# Fitting a nanobody to a mixed surface on a DUF402 protein

How do you cover an oily patch of protein without stranding the charges around it? The site on this DUF402 domain-containing protein mixes phenylalanines, leucines and a tryptophan with acidic and basic side chains. Nonpolar groups benefit from being hidden from water, while a buried charge needs a partner to replace the water it loses.

The target sequence: MRQRLIDRAKRALIRRLRTRYEMIQPIPTQGMFNFRCHENCVQYVRDRPGERLGIVETIYVDGDFPILHYLVHDLAAGTYREVTLGWLAPQHEYYLIRPVHPSDFDRIHAEFSRARADWAEEFVGWFGRAVLRIKPEDVL

The starting nanobody: QLQLVESGGGLVQAGGSMRLSCAASGSFGYYFDGWHRQAPGKQRELVAAILSDYTGYDDSVKGRFTISRDNTKNTVYLQMNSLKVEDTAVYYCARTVAYGGGYEYWGQGTQVTVSS

Computed backbone of the complex, before any changes:
């Protein structure tokens, strides 16, 4: 029951991404080889105050795994920089979700956790969360 | 609790080959595995990574090193061929899991020494 609901939620999320969101391909820029993409993006932007850089929320898909993943937005060029996965970036389908507001950069870990929880709740619902104990990180 | 244990290091002559192994005691959904190395007096550097079926390599080892994974044994390998003296380092495996903000797990390290 629990695992079937998780798998169903992942498939539904992937279907939503493929039907309602813009697919993008980021430019591989640096590899940190961790999943702290939100922290990597903030540090990258702060190290480059002379560039017009933002942060965007994306979800990328690898097989049956949707992964919440932040990228740097090069506002001048209109491109997206992968500052976490490095060499592996061209191998994933990325879906652009929304910009991360600059006021959230000082609390970027909390913002990332909130976004993950919001996505998971939409596809798991109260019963999955409260009764089956499905956590946001079980989904994305 | 995830544990990583490296094995396979030692002394090898330049031009030789060696295979490192990293046995993991658990698995948690979506994760990176990577091999890092640290030579004396230098910063630790990532040399090879695997995520799902995708692999990537630092330019200094591309074409000579191959990372692979055996999911039935929960083990990650680094096949090192055409070894050079500058490959001498302590080699560490690491696993980073996606959930919970990305926890990192590190092995103890295994010494690789390449003699001329």
């Amino acid at each position: 029951m629990r695992q079937r609901l998780i798998d169903r939620a992942k498939r539904a999320l992937i279907r939503r991404l493929r039907t309602r969101y813009e697919m993008i391909q980021p430019i591989p820029t640096q590899g940190m080889f961790n999943f702290r993409c939100h922290e990597n993006c903030v540090q990258y932007v702060r190290d480059r105050p002379g560039e017009r850089l933002g942060i965007v929320e994306t979800i990328y898909v690898d097989g049956d795994f949707p992964i919440l993943h932040y990228l740097v937005h090069d506002l001048a060029a209109g491109t997206y920089r992968e500052v976490t996965l490095g060499w592996l970036a061209p191998q994933h389908e990325y879906y652009l979700i929304r910009p991360v507001h600059p006021s959230d950069f000082d609390r970027i870990h909390a913002e990332f956790s909130r976004a993950r929880a919001d996505w998971a709740e939409e596809f798991v619902g109260w019963f999955g969360r409260a009764v089956l104990r499905i956590k946001p990180e079980d989904v994305l | 609790q995830l544990q990583l244990v490296e094995s396979g290091g030692g002394l090898v002559q330049a031009g030789g080959s060696m295979r490192l192994s990293c046995a993991a005691s658990g698995s948690f959904g979506y994760y990176f595995d990577g091999w890092h190395r640290q030579a004396p007096g230098k910063q630790r550097e990532l040399v090879a990574a695997i995520l799902s079926d995708y692999t990537g390599y630092d330019d200094s080892v591309k074409g000579r090193f191959t990372i692979s994974r055996d999911n039935t044994k929960n083990t990650v390998y680094l096949q090192m061929n055409s070894l050079k003296v500058e490959d001498t380092a302590v080699y560490y495996c690491a696993r980073t899991v996606a959930y919970g903000g990305g926890y990192e797990y590190w092995g103890q390290g295994t010494q690789v020494t390449v003699s001329s």

Every structure and outcome here is computed, and none is measured. Residues are numbered sequentially along each chain, without an antibody numbering scheme.

At the start, the binder's CDR1 loop rests Tyr30 and Phe32 against the target's Phe35 and its neighbors. CDR2 meets target Leu88, Gln91 and His92, while CDR3 reaches target Arg36 and Glu137. Each round makes substitutions in the working design, the best binder so far, and is compared with it.

## The CDR2 and CDR3 edges

Round 1 combines Y54S, T96S and Y99R. Should these substitutions be made, recognition of the target is predicted to improve. Arg99 lies against target Glu137, as the tyrosine did, and adds a salt bridge to Asp138. Ser96 gives up threonine's contact with target Asn34 but hydrogen bonds to the backbone of Phe33, while Ser54 sheds most of the tyrosine's packing on target Gln91 and His92.

A positive charge beside acidic residues is a plausible source of the gain, though the substitutions are not tested separately. All three enter the working design.

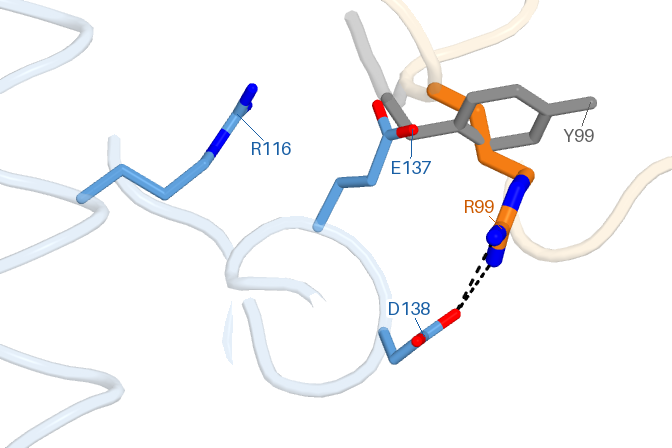
Y99R is shown near target Arg116, Glu137 and Asp138, with the old side chain in gray, the new one in orange and target residues in blue. Only one of the repeated predictions is pictured each time, with dashes for its possible hydrogen bonds; the text goes by what most predictions agree on, which may be fewer bonds.

## CDR1 and the aromatic patch

Round 2 evaluates Y30R, V97L and G102E, and the predicted effect on binding is strongly unfavorable. The binder's Tyr30 nestles among target Phe35, Tyr60, Asp62, Phe65 and Ile67, hydrogen bonding to Tyr60 and Asp62. Arginine loses those bonds, keeps only part of the packing and brings its charge close to the target's Arg116.

Glu102 also loses glycine's backbone hydrogen bond to target Arg36, and the binder's Arg99 salt bridge disappears. Leu97, like valine, only grazes target Phe35. Charge repulsion and lost bonds probably share the blame.

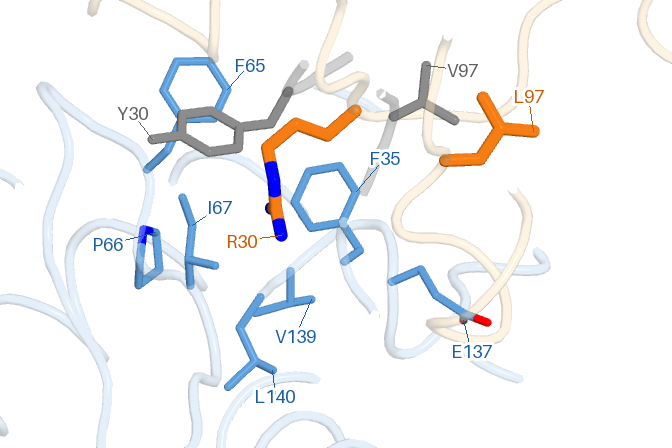
Y30R and V97L are shown with target residues including Phe35, Phe65, Ile67 and Leu140.

Round 3 makes Y30I alone, and this variant is predicted to bind worse. Isoleucine finds no lasting contact with the target. The CDR2 backbone picks up hydrogen bonds to target Asp62, but the binder's Arg99 lets go of target Glu137 and Asp138. Being nonpolar seems insufficient at position 30, since a short, branched side chain has neither tyrosine's reach nor its hydroxyl.

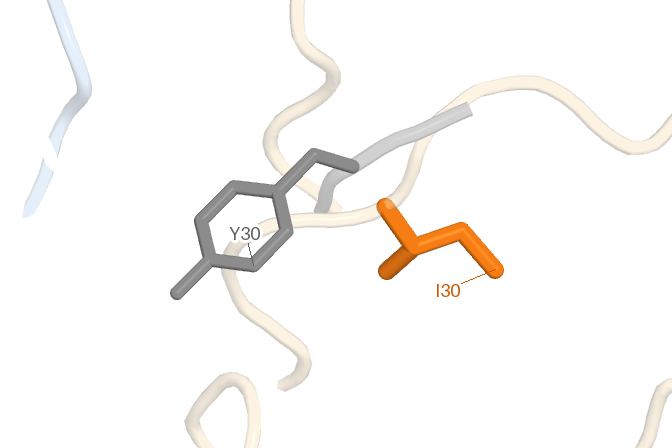
Y30I is shown with the old binder laid onto the new pose, with no target residue close enough to draw.

Round 4 brings F32R, S96T and R99G, with which recognition is expected to deteriorate. The binder's Phe32 touches target Phe33, Asn34, Phe35 and Leu88, whereas arginine keeps only Phe35. Gly99 has no side chain to pair with target Asp138. Thr96 retains the bond to the target's Phe33 backbone and adds contact with Asn34, so the other two substitutions look like the costlier ones.

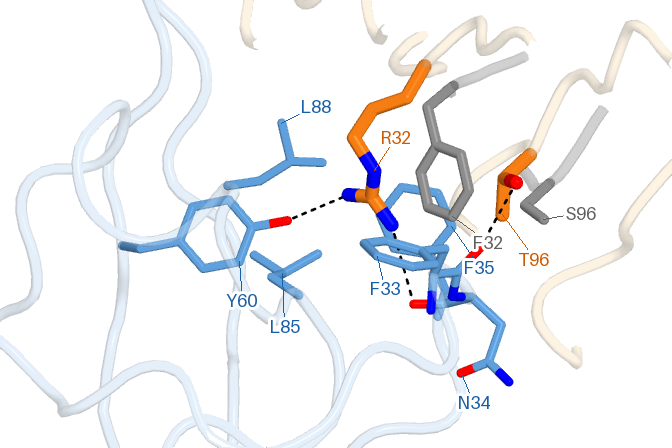
F32R and S96T are shown with target residues including Phe33, Asn34, Phe35 and Leu88.

Round 5 tests Y30F, S52T and S96G, and the computed verdict is strongly unfavorable. Phe30 has no hydroxyl to offer target Tyr60 and Asp62, and its packing shrinks to Phe35 and Ile67. Gly96 loses serine's bond to the target backbone and hardly meets Phe35. Thr52 bonds to target Asp62 through its backbone and touches Phe65, but the new CDR2 contacts apparently cannot compensate. The hydroxyl may well matter, although this round does not isolate it. The working design remains the one from round 1.

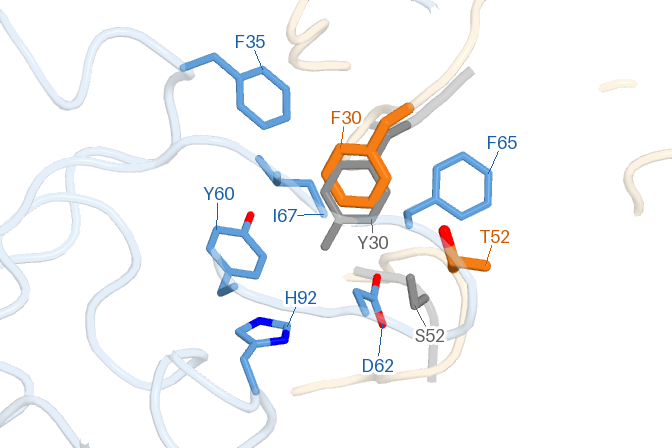
Y30F and S52T are shown with target residues including Phe35, Tyr60, Asp62 and Phe65.

Round 6 introduces F28V, F32M and D53S, giving a variant that is modelled to bind better. Neither position 28 nor position 53 holds a stable target contact before or after. Met32 keeps the ring's contacts with target Phe33, Asn34 and Phe35, though not Leu88.

Meanwhile, the binder's His36, Ala94 and Ser96 close in on target Phe33, with Ser96 giving up its hydrogen bond there. Flexible methionine may let the surrounding surface settle around that ring. All three substitutions are carried forward.

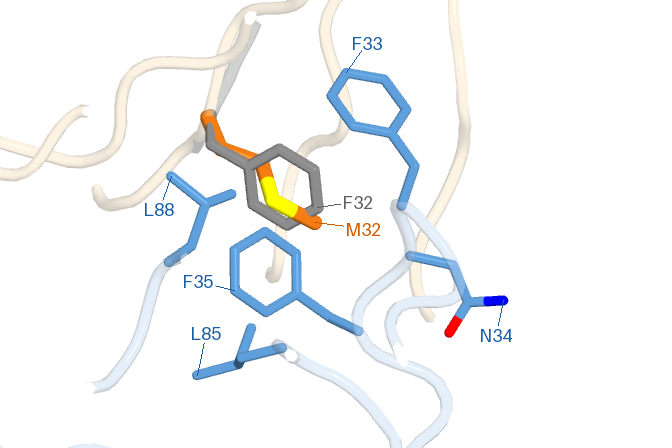
F32M is shown with target Phe33, Asn34, Phe35, Leu85 and Leu88.

## The CDR3 flank

Round 7 makes Y103K, and recognition is predicted to improve. The tyrosine has no persistent target contact, and lysine merely brushes target Arg36, a like charge, so local contacts do not explain the gain. Farther away, the binder's Leu51 gains packing against target Phe35 and His92, and Ser52 now uses its backbone to bond to target Asp62. The effect may be indirect. Lys103 joins the working design.

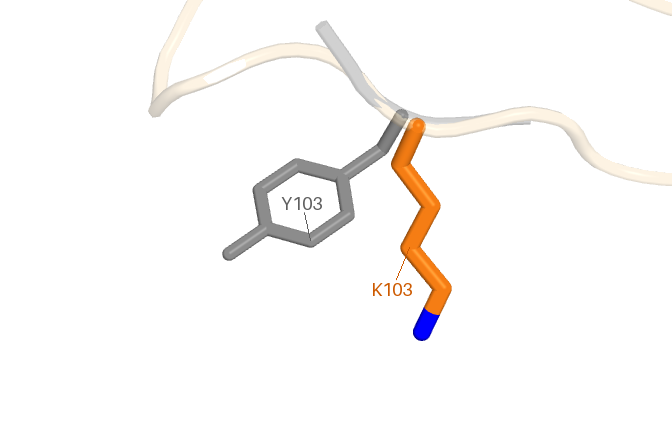
Y103K is shown with no target residue close enough to draw.

## Around the target's Phe33 and Phe35

Round 8 evaluates Y30I in this updated background, and the prediction is unfavorable. This time isoleucine does touch target Phe35 and Ile67, but tyrosine's contacts with Tyr60, Asp62 and Phe65 are gone. The binder's Ser54 forms new hydrogen bonds to target Asp62 without making up the difference. Tyrosine thus beats isoleucine in two backgrounds, probably because it supplies packing and hydrogen bonds together.

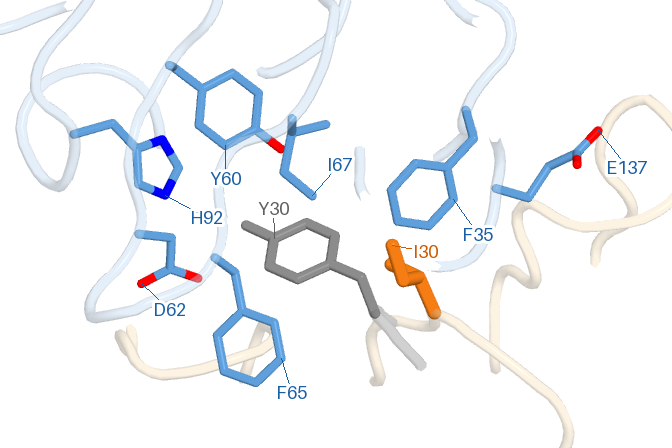
Y30I is shown with target residues including Phe35, Tyr60, Asp62, Phe65 and Ile67.

Round 9 combines Y31F, M32E and G100V, and the variant is predicted to bind far worse. In the working design, Met32 touches target Phe33, Asn34, Phe35 and Leu85. Glutamate keeps only the phenylalanines, placing a carboxylate against rings that cannot balance its charge. Val100 loses glycine's backbone hydrogen bond to target Glu137, perhaps because valine restricts the loop's shape. Position 31 only skims target Phe35 with either ring, making it the least likely culprit.

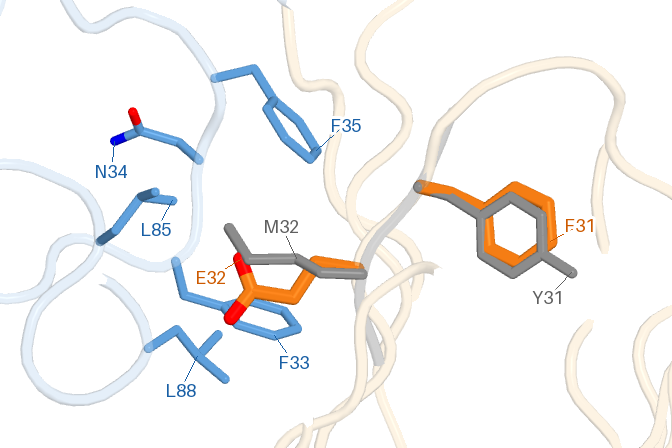
M32E and Y31F are shown with target Phe33, Asn34, Phe35, Leu85 and Leu88.

Round 10 tries A49I, Y57L and S96I. Should they be made, recognition is expected to deteriorate. Ile49 extends alanine's contact with target Trp87 to Phe33 and Leu88. Ile96 meets the same target rings as serine, and position 57 stays at the fringe of target Trp87. Elsewhere, the binder's Leu51 comes away from target Phe35 and His92, and its Glu104 from target Asn34. Added bulk may be propping other parts of the interface apart.

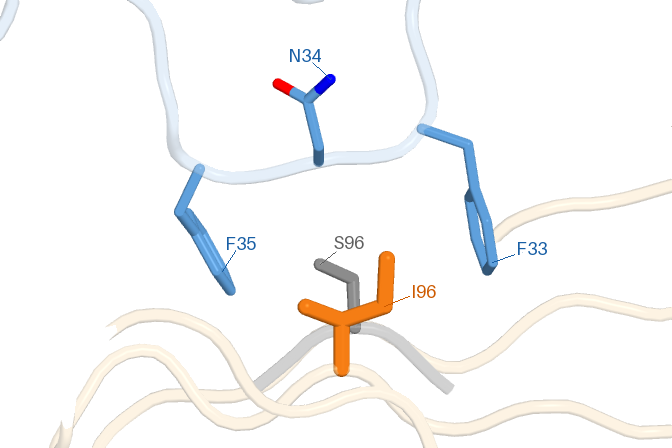
S96I is shown with target Phe33, Asn34 and Phe35.

Round 11 assesses E104W, and the computed effect on binding is unfavorable. Glu104 forms a salt bridge with target Arg36 and rests against Asn34. Tryptophan exchanges these for packing on target Phe33 and a hydrogen bond to its backbone, while the binder's His36 loses its contact with that ring. This single substitution suggests that the charge pair is worth more than another aromatic contact.

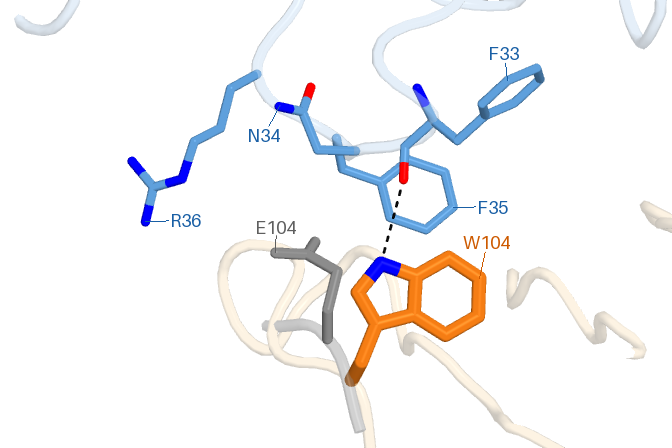
E104W is shown with target Phe33, Asn34, Phe35 and Arg36.

Round 12 is the reversion M32F, and the interface is modelled to bind worse. Phenylalanine still meets target Phe33, Asn34 and Phe35 but misses Leu85, and the binder's Leu51 loses target Phe35 and His92. This isolates one substitution from round 6: methionine itself is preferred, at least in the current background, possibly because it adapts to the space better than a rigid ring.

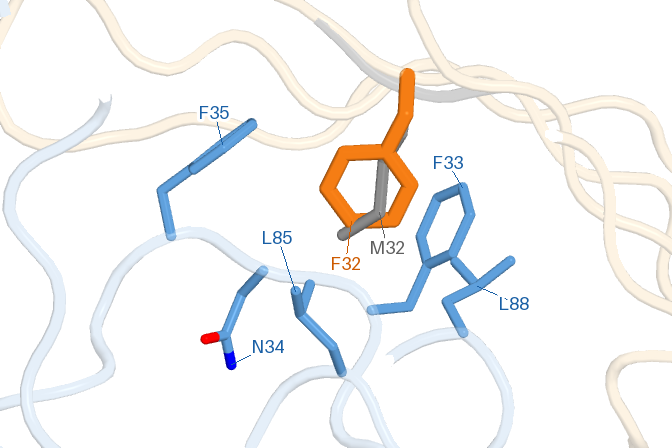
M32F is shown with target Phe33, Asn34, Phe35, Leu85 and Leu88.

## The CDR2 face and position 98

Round 13 makes S54M, Y57W and A98F, and recognition is predicted to deteriorate. Met54 spreads from serine's contact with target Gln91 onto Leu88 and Pro90. Phe98 reaches beyond alanine's partner, target Phe35, to Ile67, Arg116 and Leu140, while Trp57 remains marginal.

In exchange, the binder's Thr55 loses its backbone bond to target Gln91, Ser52 switches to a side-chain bond with target Asp62, and Leu51 leaves target Phe35. The larger side chains touch more of the target but may disturb the existing fit.

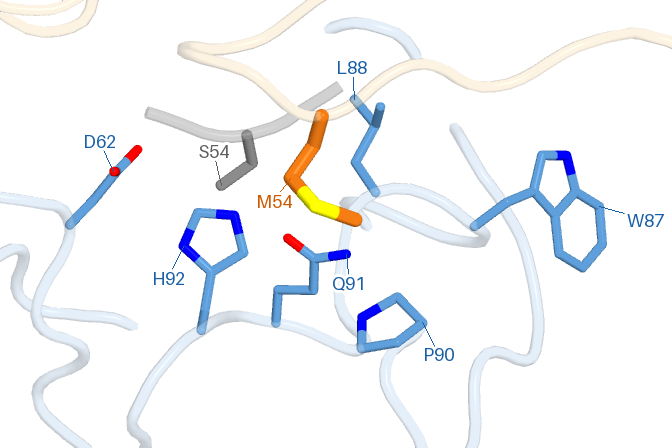
S54M is shown with target residues including Leu88, Pro90, Gln91 and His92.

Round 14 evaluates A98I, and the predicted effect is neutral. Isoleucine keeps alanine's contact with target Phe35 and adds Ile67, while the binder's Leu51 slips off target Phe35. The gain and loss may roughly cancel. The working design keeps alanine.

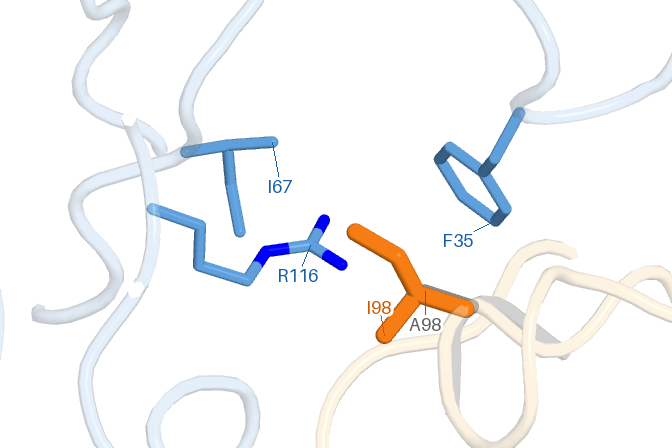
A98I is shown with target Phe35, Ile67 and Arg116.

Round 15 combines L51N, V97L and E104V, a variant expected to bind worse. Asn51 keeps target Leu88 and hydrogen bonds to His92, but gives up leucine's packing on Phe35 and His92. Val104 touches target Phe33 and forfeits the salt bridge to Arg36, echoing round 11. Leu97 stays peripheral, and the binder's Tyr30 loses its bond to target Tyr60. Any of these losses could contribute, and the substitutions are dropped.

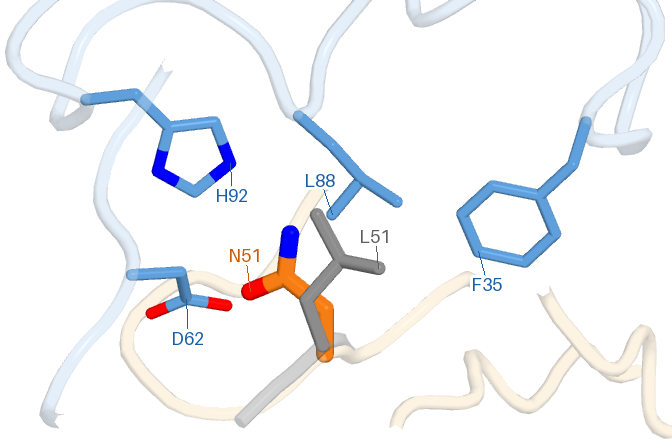
L51N is shown with target Phe35, Asp62, Leu88 and His92.

## The whole interface

The best design is the one from round 7, carrying F28V, F32M, D53S, Y54S, T96S, Y99R and Y103K. It is predicted to bind far better than the starting nanobody, and its interface is modelled with confidence.

Its sequence: QLQLVESGGGLVQAGGSMRLSCAASGSVGYYMDGWHRQAPGKQRELVAAILSSSTGYDDSVKGRFTISRDNTKNTVYLQMNSLKVEDTAVYYCARSVARGGGKEYWGQGTQVTVSS

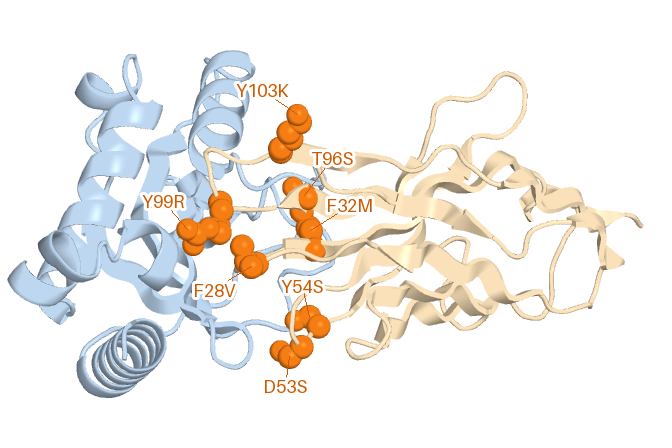
The whole complex is shown with the target in pale blue, the binder in pale orange and side chains that differ from the start as orange spheres.

At the center, the predictions favor a binder with tyrosine at position 30, whose ring packs among target Phe35, Phe65 and Ile67 while it hydrogen bonds to Tyr60 and Asp62. They prefer flexible, nonpolar methionine at position 32. The binder's Leu46 and Leu51 extend the nonpolar cover, and its small CDR2 residues offer hydrogen bonds to target Asp62, Gly63 and Gln91, largely through the backbone.

At the edges, the favored design pairs charges: binder Glu104 with target Arg36, and binder Arg99 with target Asp138, although position 99 is never tested alone. Lysine is also preferred to tyrosine at position 103, for reasons the contacts leave unclear.

The predictions argue against replacing the binder's Tyr30 or trading its salt bridges for nonpolar contact. Less directly, the combined substitutions warn against a charge at position 32, replacing the glycines at 100 and 102, or enlarging several small side chains at once. Position 98 tolerates isoleucine, but extra bulk there brings no predicted gain.